A nanobody against GrpE protein from Eubacteriales: notes on its interface

The surface considered here belongs to GrpE protein from Eubacteriales, a partner that helps Hsp70 chaperones exchange nucleotide. It is built mostly from strands and loops, with one short helical stretch at its edge. Much of it is greasy or aromatic, broken by a few acidic side chains, and the exposed strand and loop backbone offers places for hydrogen bonds.

The binder is a nanobody, whose three variable loops, CDR1, CDR2 and CDR3, do most of the contacting. Everything said here about structure or binding is computed and inferred; none of it is measured. Residues are numbered sequentially along each chain.

Target sequence: MDIRGIWKIKELRMPTPEGEKVFTPDNIPDKEEFDDIARMMQCTTEFAEDGVLNTLLFVPEEMREQAKAQGAVIRDDGYAVVDSTKWKEENGKFYYDTKTEGEVFGEKIDPFAEISVTTDGYLVYGYGTILLERA
Starting binder sequence: QVQLVESGGGLVQAGGSLRLSCAASGYTHRILIVGWFRQAPGKEREGVAAMYELDGSTLYADSVKGRFTISRDKGKNTVYLQMDSLKPEDTATYYCAAIVLRPPPSGFDQWGQGTQVTVSS

Predicted complex (target, then binder):
């Protein structure tokens, strides 16, 4: 399967003391404690051809001058690159670079984490917490 | 923001036990993985145990398997490291660390300040 292209968040699966809670773009509580989840839901994920993984956030036109003044780089399509890392395919599996530091057993922790493809053509990453669908 | 604070370190005789605690505060429902790391003077930091918050699965370094147990209190934002059959080689500063949800989730980028464990002969 070719995972290149633009993906949006379909579900966030969050662990809680009471069990797993699933957020979608349509069910996020309108409370301050969930503002960061609401913002994450607005992000898209871009798997580029040169092994670059971009996380993108649309910046409304009225906010762009302020965002640029604060150092944001905004693309012609209005999206800011919030984060950029690497992705790769090895042996039919997909991975992204978590930028993890440190060692286990005297060896560096492998910074690449797996991206799974569901039978329905969705992607799962973020240690099982983020379900993506094509934008 | 997530803040992590370790406690429970100290001096213990070889063969003894200690229980470390990692208290989390802030946006704690953003925590995906909690890990324990250690660093002895002059050595690189190494991972010793980790727990995946979504399904509770755990990972251990071979050097601590069977002796250390990571766990958590579901009613509290606290993760524990039970350390049994301690050896002088376990002497180190122990750090609690977390991977938190963000797009994309990065590696362990939330760290506590550490707690000292000293195992005497």
């Amino acid at each position: 399967m070719d995972i290149r292209g633009i993906w949006k968040i379909k579900e966030l699966r969050m662990p809680t003391p009471e069990g797993e809670k699933v957020f979608t773009p349509d069910n996020i509580p309108d409370k301050e404690e969930f503002d960061d989840i609401a913002r994450m839901m607005q992000c898209t994920t871009e798997f580029a051809e040169d092994g670059v993984l971009n996380t993108l956030l649309f910046v409304p036109e009225e906010m762009r001058e302020q965002a640029k003044a604060q150092g944001a780089v905004i693309r012609d399509d209005g999206y800011a690159v919030v984060d950029s890392t690497k992705w790769k395919e090895e042996n039919g599996k997909f991975y992204y670079d978590t930028k993890t530091e440190g060692e286990v057993f005297g060896e560096k922790i492998d910074p690449f984490a797996e991206i799974s493809v569901t039978t329905d053509g969705y992607l799962v990453y973020g240690y099982g917490t983020i379900l993506l669908e094509r934008a | 923001q997530v803040q992590l604070v370790e406690s429970g370190g100290g001096l213990v005789q070889a063969g003894g036990s200690l229980r470390l605690s990692c208290a989390a505060s802030g946006y704690t429902h953003r925590i995906l993985i909690v890990g324990w790391f250690r660093q002895a003077p002059g050595k690189e930091r190494e991972g010793v145990a980790a727990m995946y918050e979504l399904d509770g699965s755990t990972l251990y370094a071979d050097s601590v398997k069977g002796r250390f147990t990571i766990s958590r209190d579901k009613g509290k934002n606290t993760v524990y490291l039970q350390m049994d059959s301690l050896k002088p080689e376990d002497t180190a500063t122990y750090y609690c660390a977390a991977i938190v949800l963000r797009p994309p989730p990065s590696g362990f980028d939330q760290w506590g300040q550490g707690t000292q464990v000293t195992v005497s002969s």

On the target, the helical stretch carries Asp36, Ile37 and Met40. Met14 and Pro15 lie on one strand, Leu53, Asp83, Tyr96 and Tyr125 on others, and Phe105 and Tyr127 in loops. The starting binder, the first incumbent, has no reliably modelled placement on this surface, so its contacts cannot be read.

Round 1 makes three mutations: Leu32Phe in CDR1, with Arg102Phe and Phe108Leu in CDR3. By the model's reckoning, the triple variant is a weaker binder than the incumbent, which stays. Arg102Phe gives up a positive charge for an aromatic ring, while the other two exchange one greasy side chain for another. Neither complex has a dependable pose, so the contacts do not explain the drop or say which mutation matters.

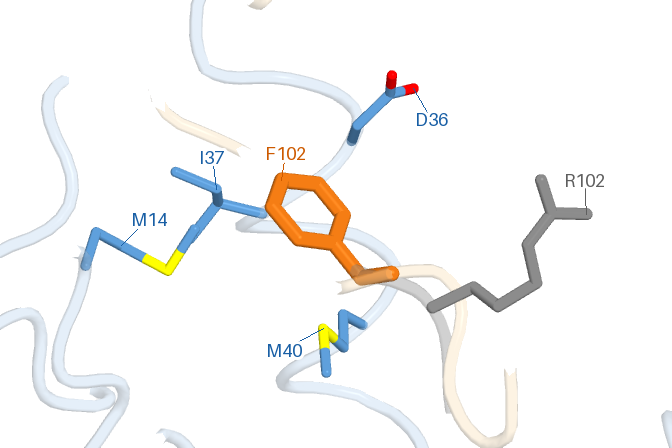
Close-up of Arg102Phe, with the old side chain in gray, the new one in orange, and the target's Met14, Asp36, Ile37 and Met40 in blue. In every panel, a dashed line is a polar contact in that particular model; the text follows the consensus of the predictions, so the two can differ.

Round 2 pairs Ile33Tyr in CDR1 with Tyr52Ala in CDR2. This binder is predicted to bind about as strongly as the incumbent, which is kept. One mutation adds an aromatic ring with a hydroxyl and the other removes one. Opposing effects could cancel, but without a trustworthy pose that remains a guess.

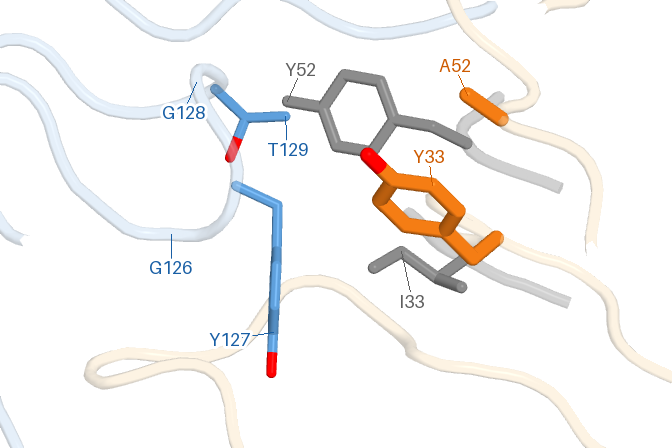
Close-up of Tyr52Ala and Ile33Tyr, with the target's Gly126, Tyr127, Gly128 and Thr129.

Round 3 combines His29Ser in CDR1 with Ser106Thr in CDR3. The complex formed with this variant is likely tighter than with the incumbent, and both mutations are carried forward. A readable pose now appears. Binder Ser29 lies lightly against the target's Met14 and Pro15, while Thr106 rests on target Thr98 and its backbone hydrogen-bonds to Tyr127. The extra methyl of threonine may help it fill space beside Thr98, but the earlier contacts are unknown and the two mutations are not separated.

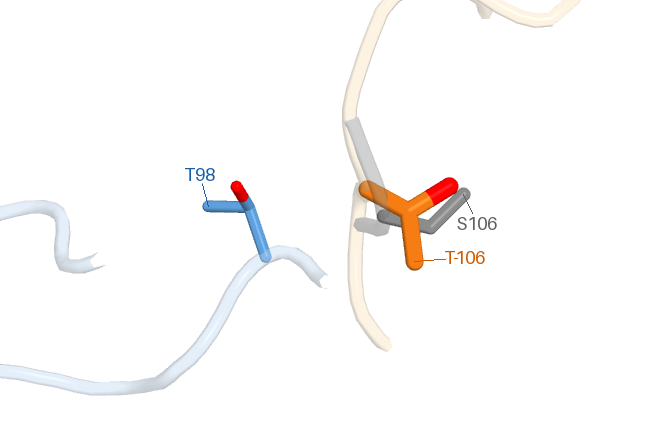
Close-up of Ser106Thr beside the target's Thr98.

Round 4 changes two CDR3 positions, Ile99Phe and Gly107Leu. By the model's reckoning, this variant is a far weaker binder than the incumbent, which stands. In the incumbent, Ile99 packs against target Tyr127, and the backbone of Gly107 hydrogen-bonds to Thr98 and Thr100. The variant has no dependable pose. Leucine puts a bulky side chain where glycine has none, which may disturb that close backbone contact, though Ile99Phe could share the blame.

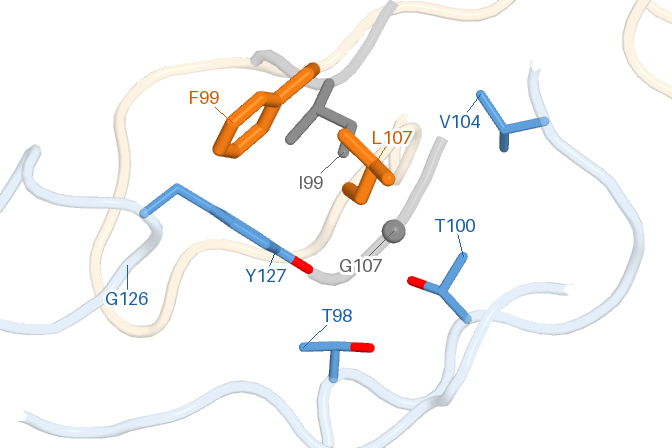
Close-up of Gly107Leu and Ile99Phe, with the target's Thr98, Thr100, Val104, Gly126 and Tyr127.

Round 5 tries Tyr27Arg in CDR1 and Tyr52Asn in CDR2. This binder is predicted to bind about as strongly as the incumbent, which remains. Tyr27 only grazes target Asp36; Arg27 forms a salt bridge with it, packs on Glu33 and hydrogen-bonds to the backbone of Glu32. Tyr52 has no steady contact, and Asn52 makes only a light one with Tyr127. The new charge pairing looks favorable on paper, yet no predicted gain follows. Binder Arg30 already pairs with Asp36, so the second arginine may be largely redundant.

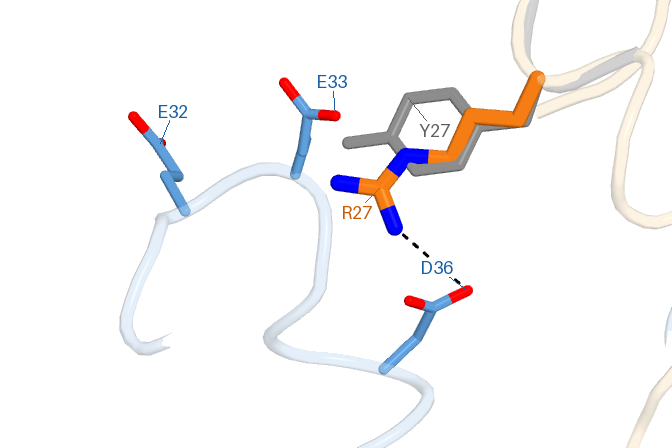
Close-up of Tyr27Arg near the target's Glu32, Glu33 and Asp36.

Round 6 places two tryptophans in CDR1, Arg30Trp and Ile33Trp. The complex formed with this variant is likely looser than with the incumbent, so neither mutation is kept. Arg30 makes a salt bridge with target Asp36, hydrogen-bonds to the backbone of Glu33, and packs on Met14 and Ile37. Ile33 packs on Tyr127. The variant's pose is unreliable, but tryptophan carries no positive charge and cannot replace the salt bridge. That loss probably contributes, while the part played by Ile33Trp stays open.

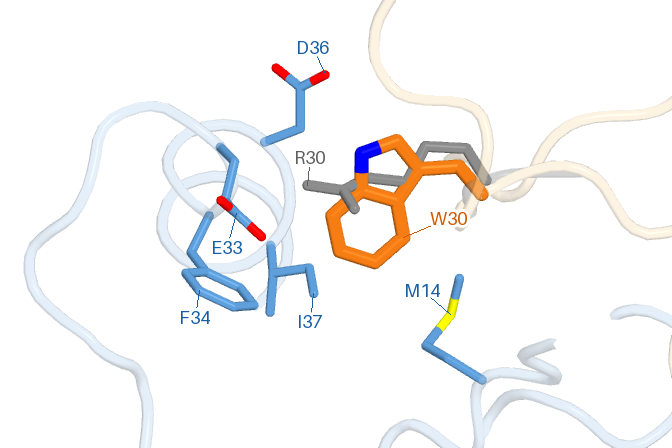
Close-up of Arg30Trp, with the target's Met14, Glu33, Phe34, Asp36 and Ile37.

Round 7 turns to CDR2 with Ala50Ser and Leu59Arg. By the model's reckoning, this variant is about as good a binder as the incumbent, which holds its place. Both original residues pack on target Phe105. Ser50 touches it more lightly, while Arg59 still packs there, perhaps through the greasy part of its long side chain. Nearby, Tyr52 gains contact with Tyr127, including a hydrogen bond to its backbone, and Leu54 trades Glu20 for Met14. These small gains and losses are consistent with little net change.

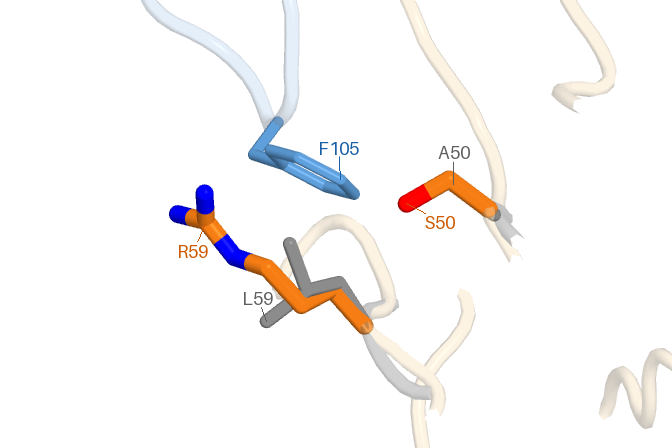
Close-up of Leu59Arg and Ala50Ser at the target's Phe105.

Round 8 joins Ile31Val in CDR1 to Pro105Phe in CDR3. This binder is predicted to bind far more weakly than the incumbent, which stays. Ile31 makes only slight contact with target Pro15. Pro105 is much more engaged: it packs on Tyr125, Gly126, Tyr127 and Ile130, and its backbone hydrogen-bonds to Tyr96. The variant loses a dependable pose. The larger phenylalanine may not fit where proline is so closely surrounded, although the paired mutations leave this unproven.

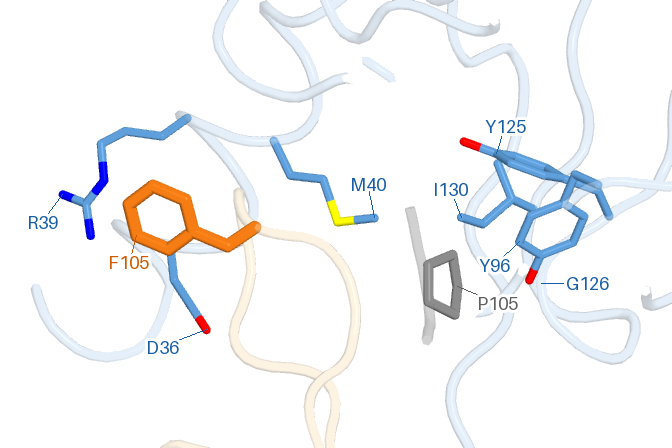
Close-up of Pro105Phe laid onto the earlier design's pose, with the target's Asp36, Arg39, Met40, Tyr96, Tyr125, Gly126 and Ile130.

Round 9 tests a single CDR3 mutation, Pro104Ile. The complex formed with this variant is likely tighter than with the incumbent, and Ile104 is carried forward. Pro104 packs on target Asp83 and Tyr125. Ile104 gives up Tyr125 but keeps Asp83 and adds Leu53, Ser84, Thr85 and Tyr96. Its flexible, greasy side chain probably fills this strand surface better. Elsewhere, Leu54 gains Met14 and the backbone of Pro103 gains a hydrogen bond to Tyr125, while Leu101 loses Leu12.

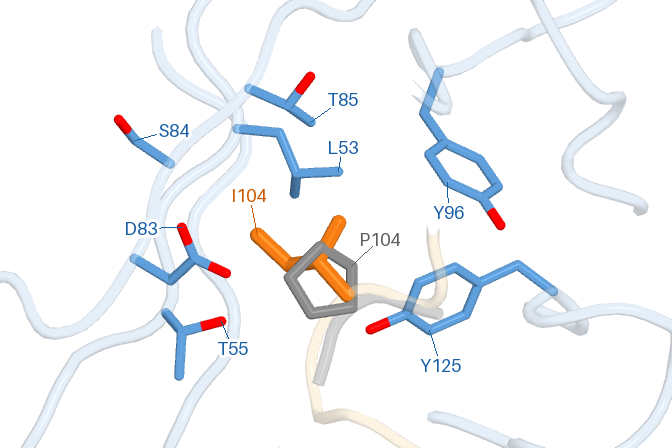
Close-up of Pro104Ile among the target's Leu53, Thr55, Asp83, Ser84, Thr85, Tyr96 and Tyr125.

Round 10 makes three CDR3 mutations: Arg102Ser, Ile104Pro and Thr106Ser. By the model's reckoning, this variant is a weaker binder than the incumbent, which is retained. Ser102 keeps the same faint contacts as Arg102, with target Met40 and Ile130. Pro104 loses Leu53, Ser84 and Thr85, though it regains Tyr125. Ser106 keeps only light contacts and loses its backbone hydrogen bond to Tyr127. Reduced greasy contact at 104 is a likely contributor, but the weakening at 106 occurs alongside it.

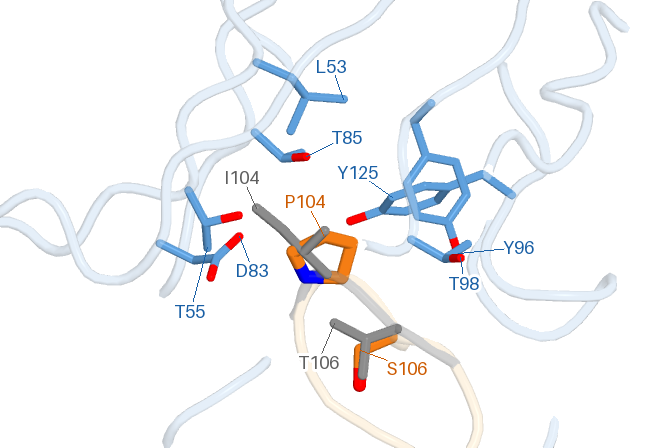
Close-up of Ile104Pro and Thr106Ser, with the target's Leu53, Thr55, Asp83, Thr85, Tyr96, Thr98 and Tyr125.

Round 11 brings together Ile33Phe in CDR1 with Ala50Glu and Glu53Met in CDR2. This binder is predicted to bind far more strongly than the incumbent, and all three mutations are carried forward. The partners hardly change: position 33 still packs on target Tyr127, position 50 on Phe105 and position 53 on Pro15. Arg30 also gains Met14, and Tyr52 gains a hydrogen bond to the backbone of Tyr127. Phenylalanine offers an aromatic face to a tyrosine, and methionine suits proline better than a charged glutamate does, so both may help. The benefit of Glu50 is harder to see from its contacts, and the size of the gain is not fully explained.

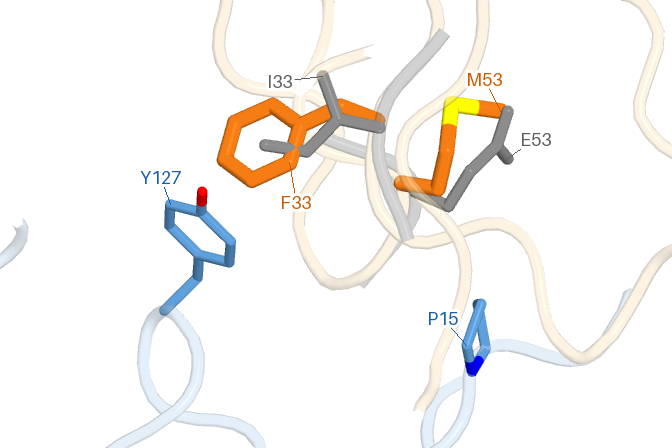
Close-up of Ile33Phe and Glu53Met, with the target's Pro15 and Tyr127.

Round 12 tests Glu50Ala in CDR2 with Ile104Pro in CDR3. The complex formed with this variant is likely far looser than with the incumbent, which stays in place. Ala50 has no steady contact, whereas Glu50 packs on target Phe105. Pro104 keeps only Asp83 from the broad set that Ile104 touches, and the backbone hydrogen bonds from Pro103 to Tyr125 and from Thr106 to Tyr127 disappear. Lost contact at both mutated positions fits the prediction, but their shares cannot be divided.

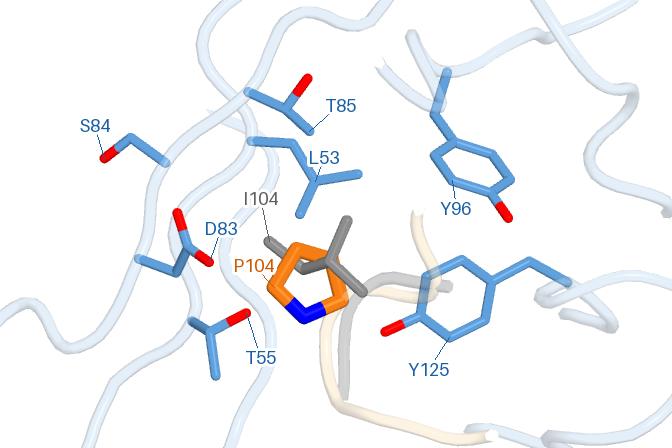
Close-up of Ile104Pro, with the target's Leu53, Thr55, Asp83, Ser84, Thr85, Tyr96 and Tyr125.

Round 13 introduces two histidines, Ser29His in CDR1 and Tyr52His in CDR2. By the model's reckoning, this variant is a far weaker binder than the incumbent, which is kept. His29 actually gains contacts: hydrogen bonds to target Asp36 and the backbone of Glu33, and packing on Phe34 and Ile37. Yet neighboring Arg30 loses Met14, Ile37 and its own hydrogen bond to Glu33. His52 only brushes Tyr127 and lacks the hydrogen bond made by Tyr52. The larger residue at 29 may crowd Arg30, so its new contacts come at a cost.

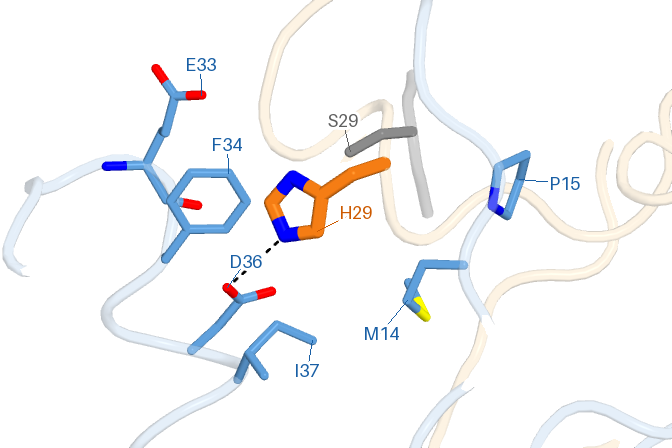
Close-up of Ser29His, with the target's Met14, Pro15, Glu33, Phe34, Asp36 and Ile37.

Round 14 combines Leu54Trp and Leu59Ile in CDR2 with Arg102Met in CDR3. This binder is predicted to bind far more weakly than the incumbent, which remains. Leu54 packs on target Arg13, Met14, Pro15 and Glu20, Leu59 packs on Phe105, and Arg102 makes slight contact with Met40 and Ile130. No reliable pose survives. Tryptophan is much larger than leucine and may not fit among Leu54's four neighbors, but the trio does not isolate that effect.

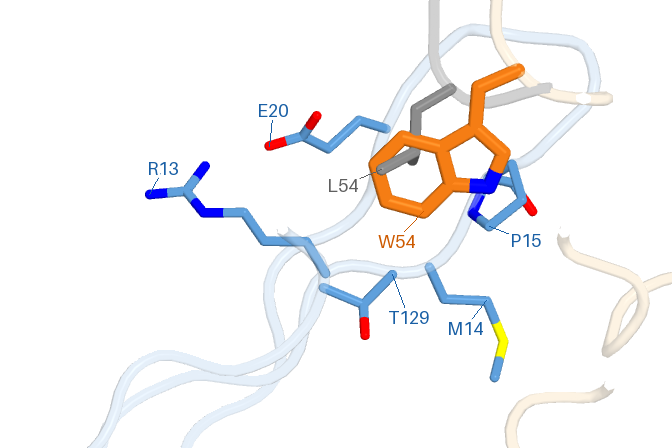
Close-up of Leu54Trp, with the target's Arg13, Met14, Pro15, Glu20 and Thr129.

Round 15 makes Ser29Tyr in CDR1, Tyr52Val in CDR2 and Arg102Val in CDR3. The complex formed with this variant is likely far looser than with the incumbent, so all three are dropped. Its pose is not dependable. Valine's side chain cannot make the hydrogen bond that Tyr52 makes to the backbone of target Tyr127, which is one plausible loss. Tyr29 is also far bulkier than the serine resting lightly by Met14 and Pro15, and the mutations cannot be told apart.

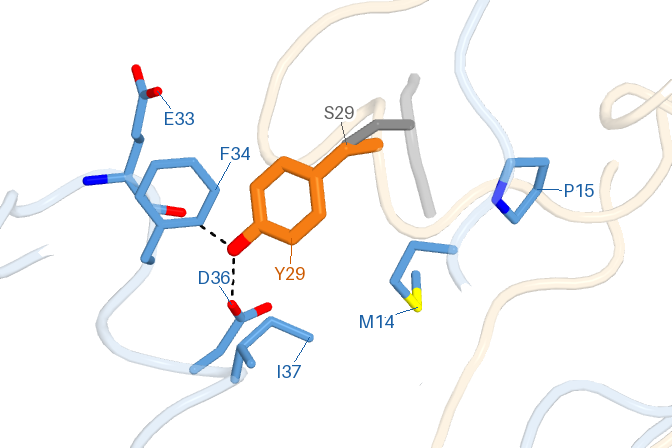
Close-up of Ser29Tyr, with the target's Met14, Pro15, Glu33, Phe34, Asp36 and Ile37.

Round 16 tests Ser29Ile in CDR1 by itself. By the model's reckoning, this variant is a weaker binder than the incumbent, which stays. Ile29 packs on target Thr16, Phe34 and Ile37, more than Ser29 manages. But Arg30 again loses Met14, Ile37 and the hydrogen bond to the backbone of Glu33, while packing on Asp36 instead. With no other mutation present, the cost traces to position 29, probably because the bulkier side chain disturbs Arg30.

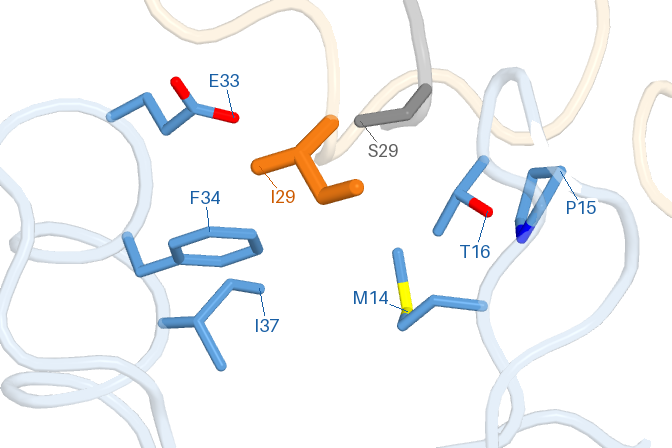
Close-up of Ser29Ile, with the target's Met14, Pro15, Thr16, Glu33, Phe34 and Ile37.

The overall best is therefore the variant from round 11, predicted to bind far more strongly than the starting binder. It carries His29Ser, Ile33Phe, Ala50Glu, Glu53Met, Pro104Ile and Ser106Thr. Its modelled interface earns only moderate confidence.

Final binder sequence: QVQLVESGGGLVQAGGSLRLSCAASGYTSRILFVGWFRQAPGKEREGVAEMYMLDGSTLYADSVKGRFTISRDKGKNTVYLQMDSLKPEDTATYYCAAIVLRPIPTGFDQWGQGTQVTVSS

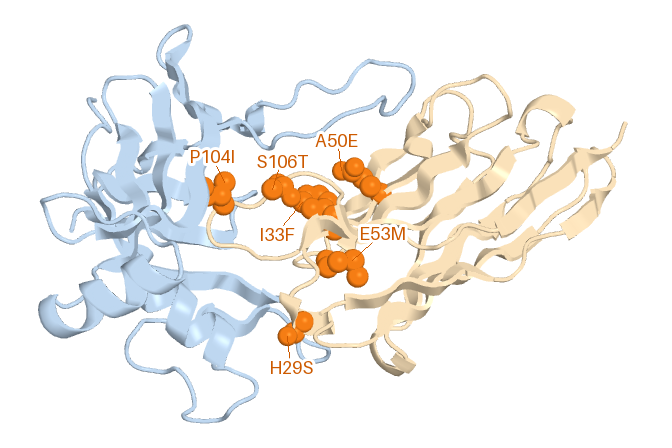
The whole final complex, with the target in pale blue, the binder in pale orange, and the side chains that differ from the start as orange spheres.

What this target wants, as far as the predictions show, is a greasy CDR3 held close to its strands and a positive charge at its acidic helix. The clearest lesson is at 104, where isoleucine is favored over proline: the single swap helps, and both combinations that reverse it do worse. Position 29 favors a small serine. Isoleucine alone is unfavorable there, and histidine and tyrosine also appear in weaker variants, so extra contacts at 29 do not pay if they disturb Arg30.

Arg30 itself suits Asp36 and is worth keeping, though its only replacement is tested beside another mutation. Phe33, Glu50 and Met53 are favored as a group, facing Tyr127, Phe105 and Pro15; their separate worth is unknown. Tyr52 seems useful for its hydrogen bond to Tyr127, although changes there cost nothing visible in the early rounds. In CDR3, the predictions favor keeping Ile99, Pro105, Thr106 and Gly107, with the last three also supplying backbone hydrogen bonds. Leu54 looks best left as leucine, while 59 tolerates arginine in one pairing.

The things to avoid are bulk at 29, proline at 104, and, more tentatively, large side chains at 54, 105 and 107. The evidence at 102 is weaker still: every replacement sits in a losing combination, and none is tested alone.